The target is a DUF1579 domain-containing protein from Bacteroidota.

Target sequence: MNIKKTTLILAVMTVFAASPQFSFAQADTKKPDAYTQMLDYSRPGANHELLRRITGTWKFHDVQRPFVKGTLTRKPIYNGRFYAIQIKGGKLSVPVADGKMIEEFYSSQQIEGYDNVRQKFVMTSINNHIGSDIQFQTGTYDPRTQEFTFYGESELIRGEVKKDKRILKIIDATHYSETYYEINDGKSEKVRELDNEKTGD

Starting minibinder: MNIKEKLKYLQEKKRSGELTPKEVLEEAIKWAKENGYEIELEEFDNMAAIPGARAWGEIDPKGILWVYLLKPKALYRLRIAKKS

In silico complex, binder last:
């Protein structure tokens, strides 16, 4: 005979009386008006200050192919709510037709920021080379490694969506690296690593 | 197989997936060497670091076969021409 299942005859009756604090929790529910909330979300904060750490003028080169090089500036705009990035790279040789190439120097414009509403770093990018759309990435920062990790997608040919990852690592006051990965079937493969050295404010 | 037929062959094999973009370039090099063509392979920087690999080809008015391989790190251009 197994009477243990009837042991719940010992029901512990717990009576919770209504707490005076019940009203207090309700009374502290007043929100700022919508306009105040939008302004608060629009203010630069600690995450925008992380981007300030890499403000300045930089030279960069590819680690494996050092002749692949250029310069960039990172500049706060709108009181540090966003950062404008101008990139000038090396010569591009672009095939056009019948074995002919045209040459132009690489140029890119980017905007970086932090979305307080979604709690993500954001980046957009356009360039003078390949792509018909404004590229977009979102990312996170890890203070233990001092790395920003950005993810994005591109569709350079209709129906061919490619995923990418970019890690920006702050090394010190005058050095940061950017590493680019291709993501295939959930696996990351490094495709470019750039070293950046500060040359000016 | 002549240059026109070879280009058509490579295009068909790429479309079917029987050859990857890298294999398209490798096959073109092998074929050109086996058939006595002059070849030149050049590498260009690809600053965009575009994910994936892509291959394509064309024949110019001089009858030169051009084969391209775009990789995240580089653009390769192969020139295949009859010996002068």
């Amino acid at each position: 005979m197994n009477i243990k299942k009837t042991t719940l005859i010992l029901a512990v009756m717990t009576v919770f009386a209504a707490s005076p604090q019940f009203s207090f929790a309700q009374a502290d529910t007043k929100k700022p008006d919508a306009y105040t909330q939008m302004l608060d979300y629009s203010r630069p904060g600690a995450n925008h200050e992380l981007l300030r750490r890499i403000t300045g003028t930089w030279k960069f080169h590819d680690v494996q192919r050092p002749f692949v090089k250029g310069t960039l500036t990172r500049k706060p705009i709108y009181n540090g709510r966003f950062y404008a990035i101008q990139i000038k790279g090396g010569k591009l040789s672009v095939p056009v037709a019948d074995g002919k190439m045209i040459e132009e120097f690489y140029s890119s414009q980017q905007i970086e920021g932090y979305d307080n509403v979604r709690q993500k770093f954001v980046m957009t990018s356009i360039n003078n080379h390949i792509g018909s759309d404004i590229q977009f990435q979102t990312g996170t920062y890890d203070p233990r490694t001092q790395e920003f990790t950005f993810y994005g997608e591109s569709e350079l040919i209709r129906g061919e969506v490619k995923k990418d990852k970019r890690i920006l690592k702050i090394i010190d006051a005058t050095h940061y690296s950017e590493t680019y990965y291709e993501i295939n079937d959930g696996k990351s493969e490094k495709v470019r690593e750039l070293d950046n050295e500060k040359t000016g404010d | 197989m002549n240059i026109k037929e070879k280009l058509k062959y490579l295009q068909e094999k790429k479309r079917s997936g029987e050859l990857t973009p890298k294999e398209v370039l490798e096959e073109a090099i092998k074929w050109a060497k086996e058939n006595g063509y002059e070849i030149e392979l050049e590498e260009f920087d690809n600053m965009a670091a575009i994910p994936g690999a892509r291959a394509w080809g064309e024949i110019d008015p001089k009858g030169i076969l051009w084969v391209y391989l775009l990789k995240p790190k580089a653009l390769y251009r192969l020139r295949i021409a009859k010996k002068s």

Nothing was tested at the bench, so all structures and binding effects here are computed predictions.

Round 1 tried E43D/A49L/P72V. The binder's Glu43 had formed a salt bridge with the target's Arg65, while Ala49 grazed target Arg192 and Pro72 rested on target Val191. Predicted binding was worse than that of the starting design, which remained the running best. The variant could not be placed reliably, and no single mutation could be blamed.

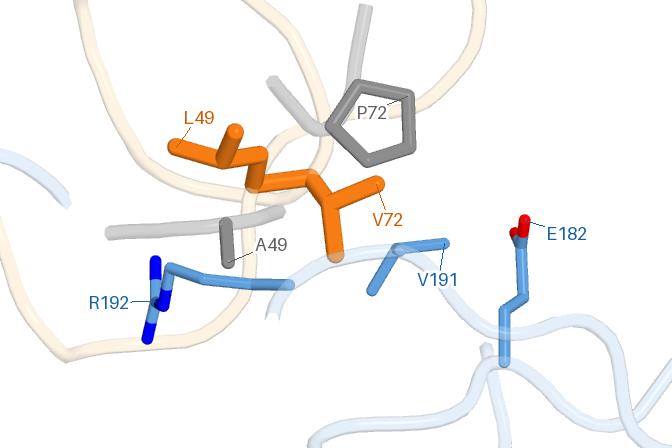
P72V and A49L near target Glu182, Val191 and Arg192, with old side chains gray, new ones orange and target residues blue. The close-ups each come from a single predicted structure, whose polar contacts are dashed; a bond that most other predictions lack is treated as absent in the text.

Round 2 tried G52Y/R54V/E58S. The backbone of Gly52 had hydrogen-bonded to target Glu182, and Arg54 lay against target Ile157. Glu58 touched target Ala97 and bonded to the backbone of the adjacent Asp98 and Gly99. The model said these mutations weakened the interface, and they were dropped. No dependable pose emerged; the shorter side chains may have fallen short of their partners, or tyrosine may have crowded the loop.

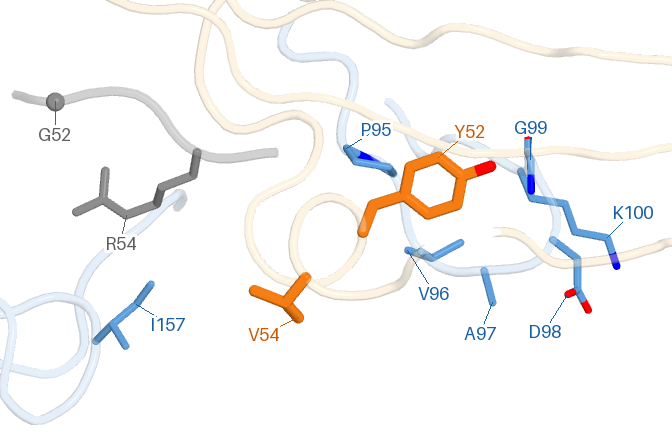
G52Y and R54V overlaid on the earlier pose, with target Pro95 to Lys100 and Ile157.

Round 3 tried M47Q. This loop methionine had packed against target Phe60, Val68 and Tyr106, its backbone bonding to target Arg192. The variant's predicted grip was far tighter than before, and it became the running best. Gln47 lay against target Leu92, Tyr106 and His129 and hydrogen-bonded to Arg192. Glutamine has roughly methionine's reach but ends in an amide, which probably suited these partly polar surroundings.

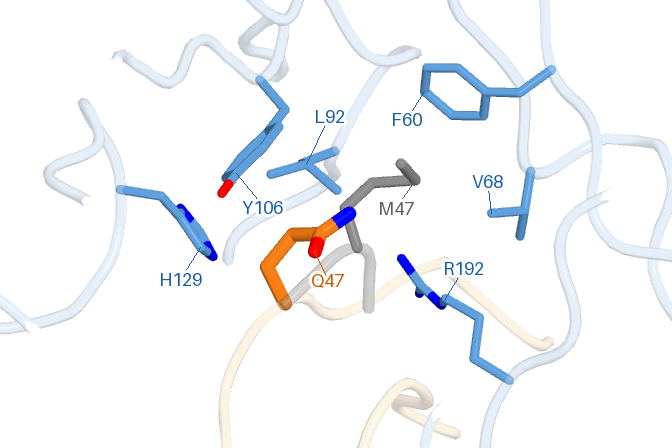
M47Q among target Phe60, Val68, Leu92, Tyr106, His129 and Arg192.

Round 4 tried I50V/E58D/I59Y. Ile50 had brushed target Leu156, Lys162 and Glu182, and Ile59 only skimmed target Asp98. Glu58 still bonded to the target backbone at Asp98 and Gly99. Computed affinity turned out much lower, and the set was discarded. The pose was uncertain, though aspartate might have missed those bonds while keeping a negative charge near Asp98.

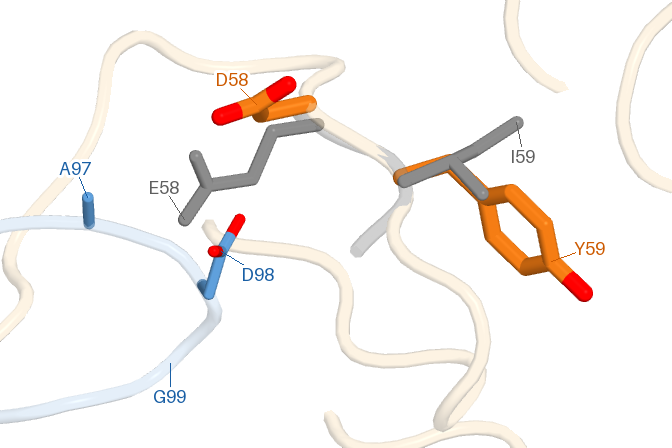
E58D and I59Y overlaid on the earlier pose, beside target Ala97, Asp98 and Gly99.

Round 5 tried A49P, at a loop alanine in faint contact with target Ser154, Leu156 and Lys162. Next to the running best, the variant was predicted to bind far worse and was set aside. Pro49 met target Arg192, but the binder shifted: Asp45 and Gln47 left target Leu92, and Gln47 also left target Tyr106. Proline restricts the backbone and, in this version of the loop, may have pulled its neighbors out of place.

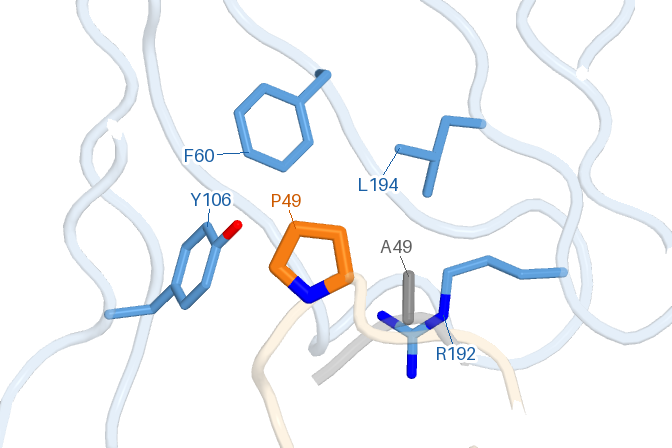
A49P with the old binder laid onto the new pose, near target Phe60, Tyr106, Arg192 and Leu194.

Round 6 tried E43R/L75N/R77K. Glu43 had paired with target Arg65 and touched target Phe67, and Leu75 sat on target Pro95. Arg77 bonded to the target's Gly99 backbone and lay along its Met101. With these mutations, the modelled binder appeared to bind much less tightly, so the running best stood. No convincing complex formed. Possible causes were a positive charge facing Arg65, lost hydrophobic contact with Pro95 and lysine's more limited hydrogen bonding.

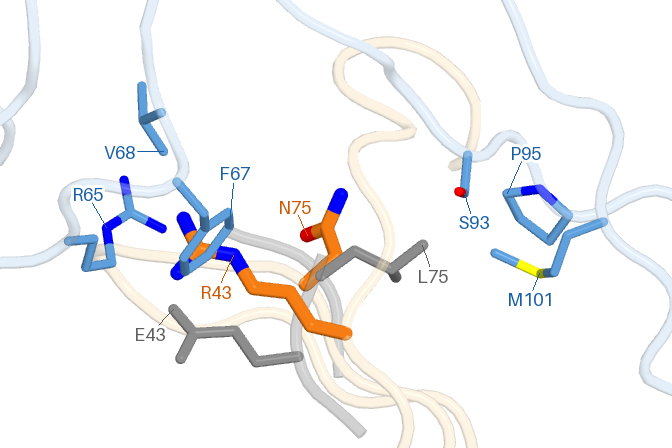
L75N and E43R overlaid on the earlier pose, with target Arg65, Phe67, Pro95 and Met101.

Round 7 tried R54Y, replacing an arginine that by then formed a salt bridge with target Glu160. Predicted binding was worse than that of the running best, and the variant was not kept. Tyr54 packed against target Leu156, Ile157 and Lys162, and the binder's Lys14 took over the salt bridge. However, the pose moved, drawing binder Asp45 and Gln47 off target Leu92 and Glu43 off target Phe67, which may have outweighed the gains.

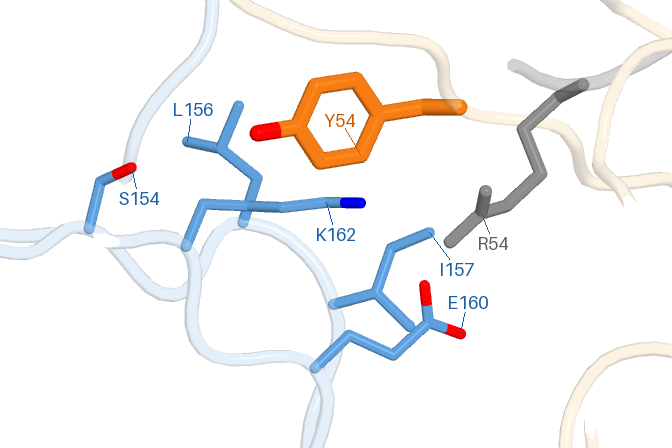
R54Y beside target Ser154, Leu156, Ile157, Glu160 and Lys162.

Round 8 tried A49P/A53P/R54Y. Ala49 had only grazed the target, Ala53 had no lasting contact, and Arg54 paired with target Glu160. The model said the combination strengthened the interface, making it the running best. In a shifted pose, Pro49 packed against target Tyr106, Tyr180 and Arg192, and the Pro53 backbone bonded to target Lys162. Tyr54 now added hydrogen bonds to the target backbone at Leu156 and Glu160, while binder Lys14 paired with Glu160. A49P and R54Y had each lost alone, so the prolines may have shaped the loop to seat the tyrosine, although A53P was never tried separately.

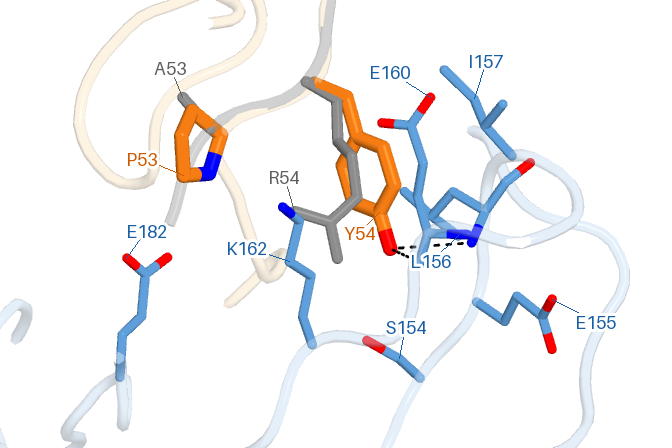
R54Y and A53P with the old binder laid onto the new pose, near target Ser154, Leu156, Ile157, Glu160 and Lys162.

Round 9 tried F44Y/A48P/P72S. Phe44 had rested on target Ser93 and Met101, Ala48 on target Tyr106, and Pro72 on target Glu182 and Val191. The variant's modelled grip was far looser than before, and it was dropped. With no trustworthy pose the cause stayed open, but an added hydroxyl at 44 or a lost ring at 72 could have disturbed packing.

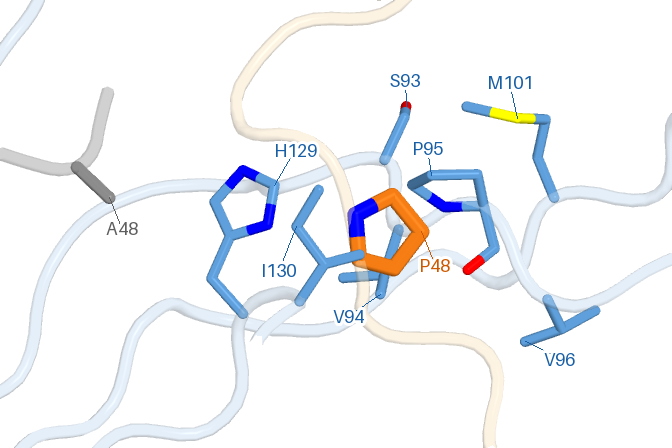
A48P overlaid on the earlier pose, with target Ser93 to Val96, His129 and Ile130.

Round 10 tried K6L/A48P/K71T. Neither lysine had touched the target consistently, while Ala48 lay on target Tyr106. Predicted affinity turned out higher, and all three mutations were carried forward. Pro48 contacted both Tyr106 and His129 of the target, whereas Leu6 and Thr71 made no steady contact. The binder's Asp45 and Asn46 gained hydrogen bonds with target Arg65 and Lys91, respectively. A stiffer loop was a plausible reason, though the proline's share was not isolated. Its presence here suggested that round 9 had suffered from the accompanying mutations.

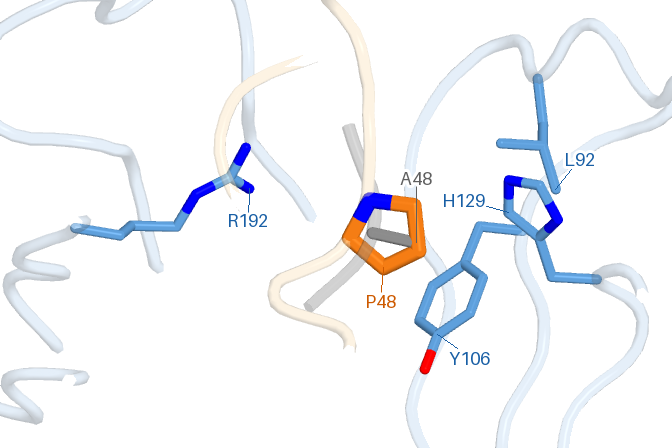
A48P among target Leu92, Tyr106, His129 and Arg192.

Round 11 tried R77F, at the arginine that bonded to the target's Gly99 backbone and lay along its Met101. Next to the running best, the variant was expected to bind far worse and was discarded. It found no reliable pose. Phenylalanine cannot donate a side-chain hydrogen bond, and its rigid ring may have fitted poorly.

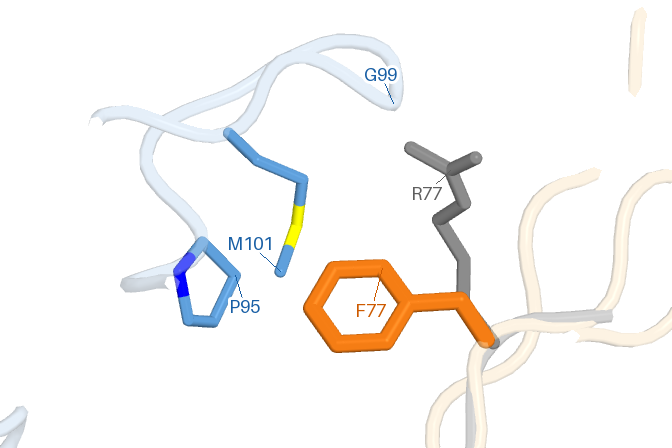
R77F overlaid on the earlier pose, near target Pro95, Gly99 and Met101.

Round 12 tried W66H, at a strand tryptophan covering target Asp98 and Gly99. With histidine, the binder appeared in the model to bind less tightly, so tryptophan stayed. His66 reached only Gly99, probably because its ring is smaller. Farther off, binder Asp45 lost its bond to target Arg65, and new salt bridges elsewhere apparently did not compensate.

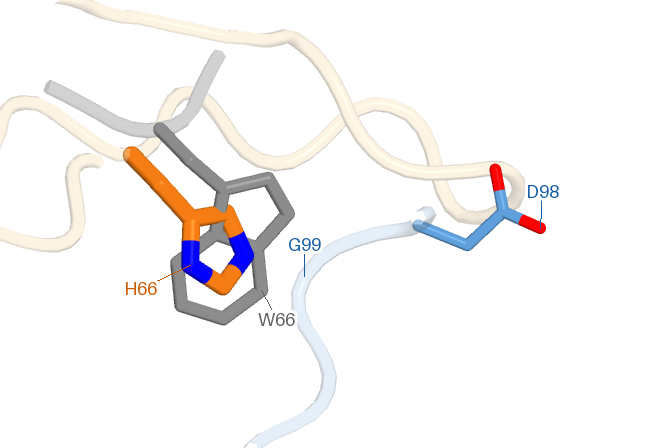
W66H beside target Asp98 and Gly99.

Round 13 tried L6F/P48F/W66Y. Leu6 had no steady target contact, Pro48 touched target Tyr106 and His129, and Trp66 covered target Asp98 and Gly99. Computed binding was worse than that of the running best, and the set was dropped. Phe6 stayed clear and Tyr66 kept both contacts, but Phe48 retained only Tyr106. The binder's Asp45 and Asn46 lost their recently gained hydrogen bonds, hinting at a looser loop without proline, although the mutations were not separated.

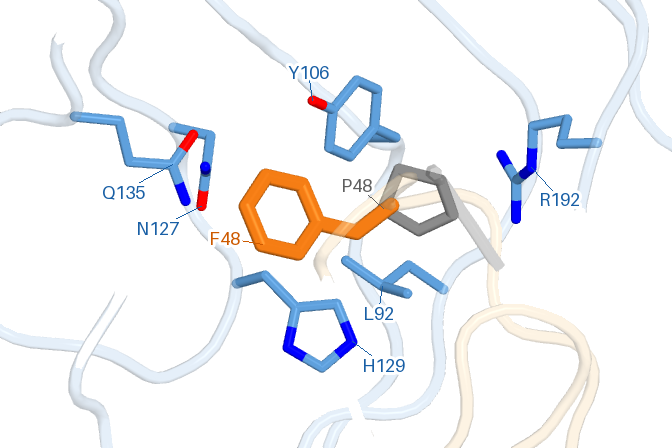
P48F near target Leu92, Tyr106, His129 and Arg192.

Round 14 tried P53A/Y54E/L70E. The Pro53 backbone had bonded to target Lys162, and Leu70 packed against target Ile130. Tyr54 was held by hydrogen bonds and packing along the target's Ser154 to Lys162 stretch. The model said these mutations greatly weakened the interface, and none was kept. The binder shifted, Ala53 and Glu54 had no stable contacts, and Glu70 just skimmed target His129. Charged glutamates were probably poor substitutes against the target's hydrophobic Leu156, Ile157 and Ile130.

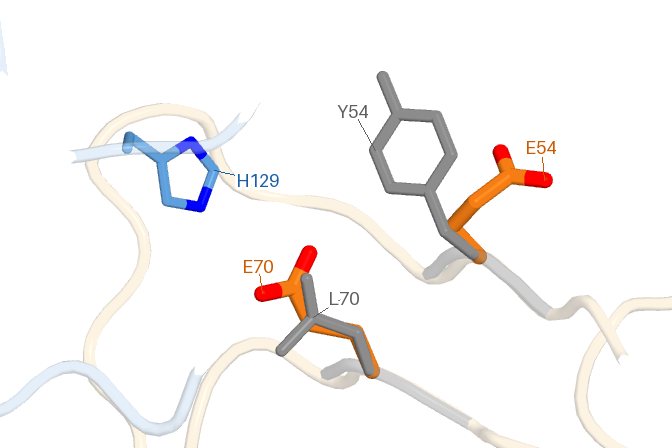
Y54E and L70E with the old binder laid onto the new pose, near target His129.

Round 15 tried G52Y, at a loop glycine that lightly touched target Lys162 and Glu182. The variant's predicted grip was far looser than before, and glycine stayed. Tyr52 packed against both residues, but the pose moved, breaking the bonds from binder Lys14, Asp45 and Asn46 to target Glu160, Arg65 and Lys91. The loop probably needed glycine's small size or backbone freedom.

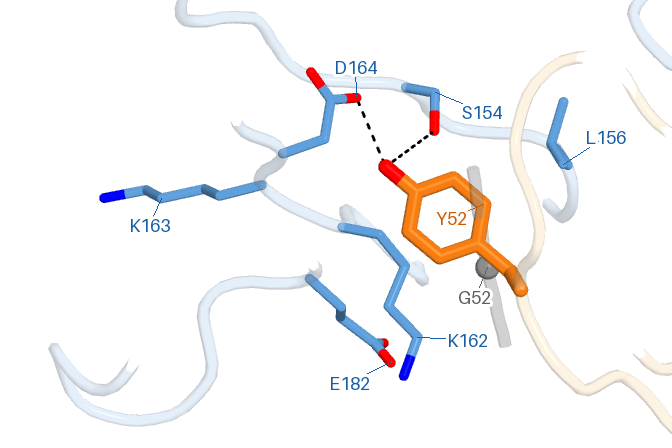
G52Y near target Ser154, Leu156, Lys162, Asp164 and Glu182.

The best design overall came from round 10 and carried K6L/M47Q/A48P/A49P/A53P/R54Y/K71T. It was predicted to bind far better than the start, with a confidently modelled interface.

Final sequence: MNIKELLKYLQEKKRSGELTPKEVLEEAIKWAKENGYEIELEEFDNQPPIPGPYAWGEIDPKGILWVYLLTPKALYRLRIAKKS

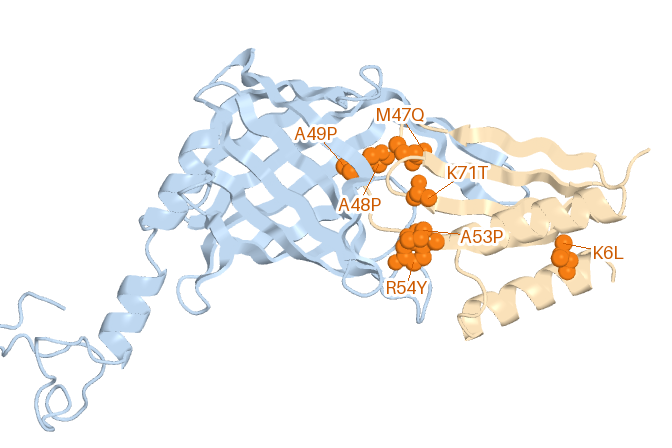
The whole final complex, with the target pale blue, the binder pale orange and side chains that differ from the start as orange spheres.

For this target, the predictions favor a proline-rich binder loop with glutamine at 47, hydrogen-bonding to target His129 and Arg192, and glycine at 52. Prolines at 48 and 49 supply packing against the target's Tyr106, His129 and Tyr180. Tyrosine at 54 fits against target Leu156 to Lys162, but it and Pro49 helped only as part of a set with Pro53.

On the binder's strands, the predictions favor arginine at 77 to bond with target Gly99, and the broad ring of tryptophan at 66. Less directly, they support keeping Glu58 long enough to reach the target backbone, and nonpolar Phe44, Leu70, Pro72 and Leu75 against target Met101, Ile130, Val191 and Pro95, respectively. They argue against a bulky ring at 52, phenylalanine at 77, acids facing hydrophobic patches, and local gains in packing that dislodge the rest of the binder.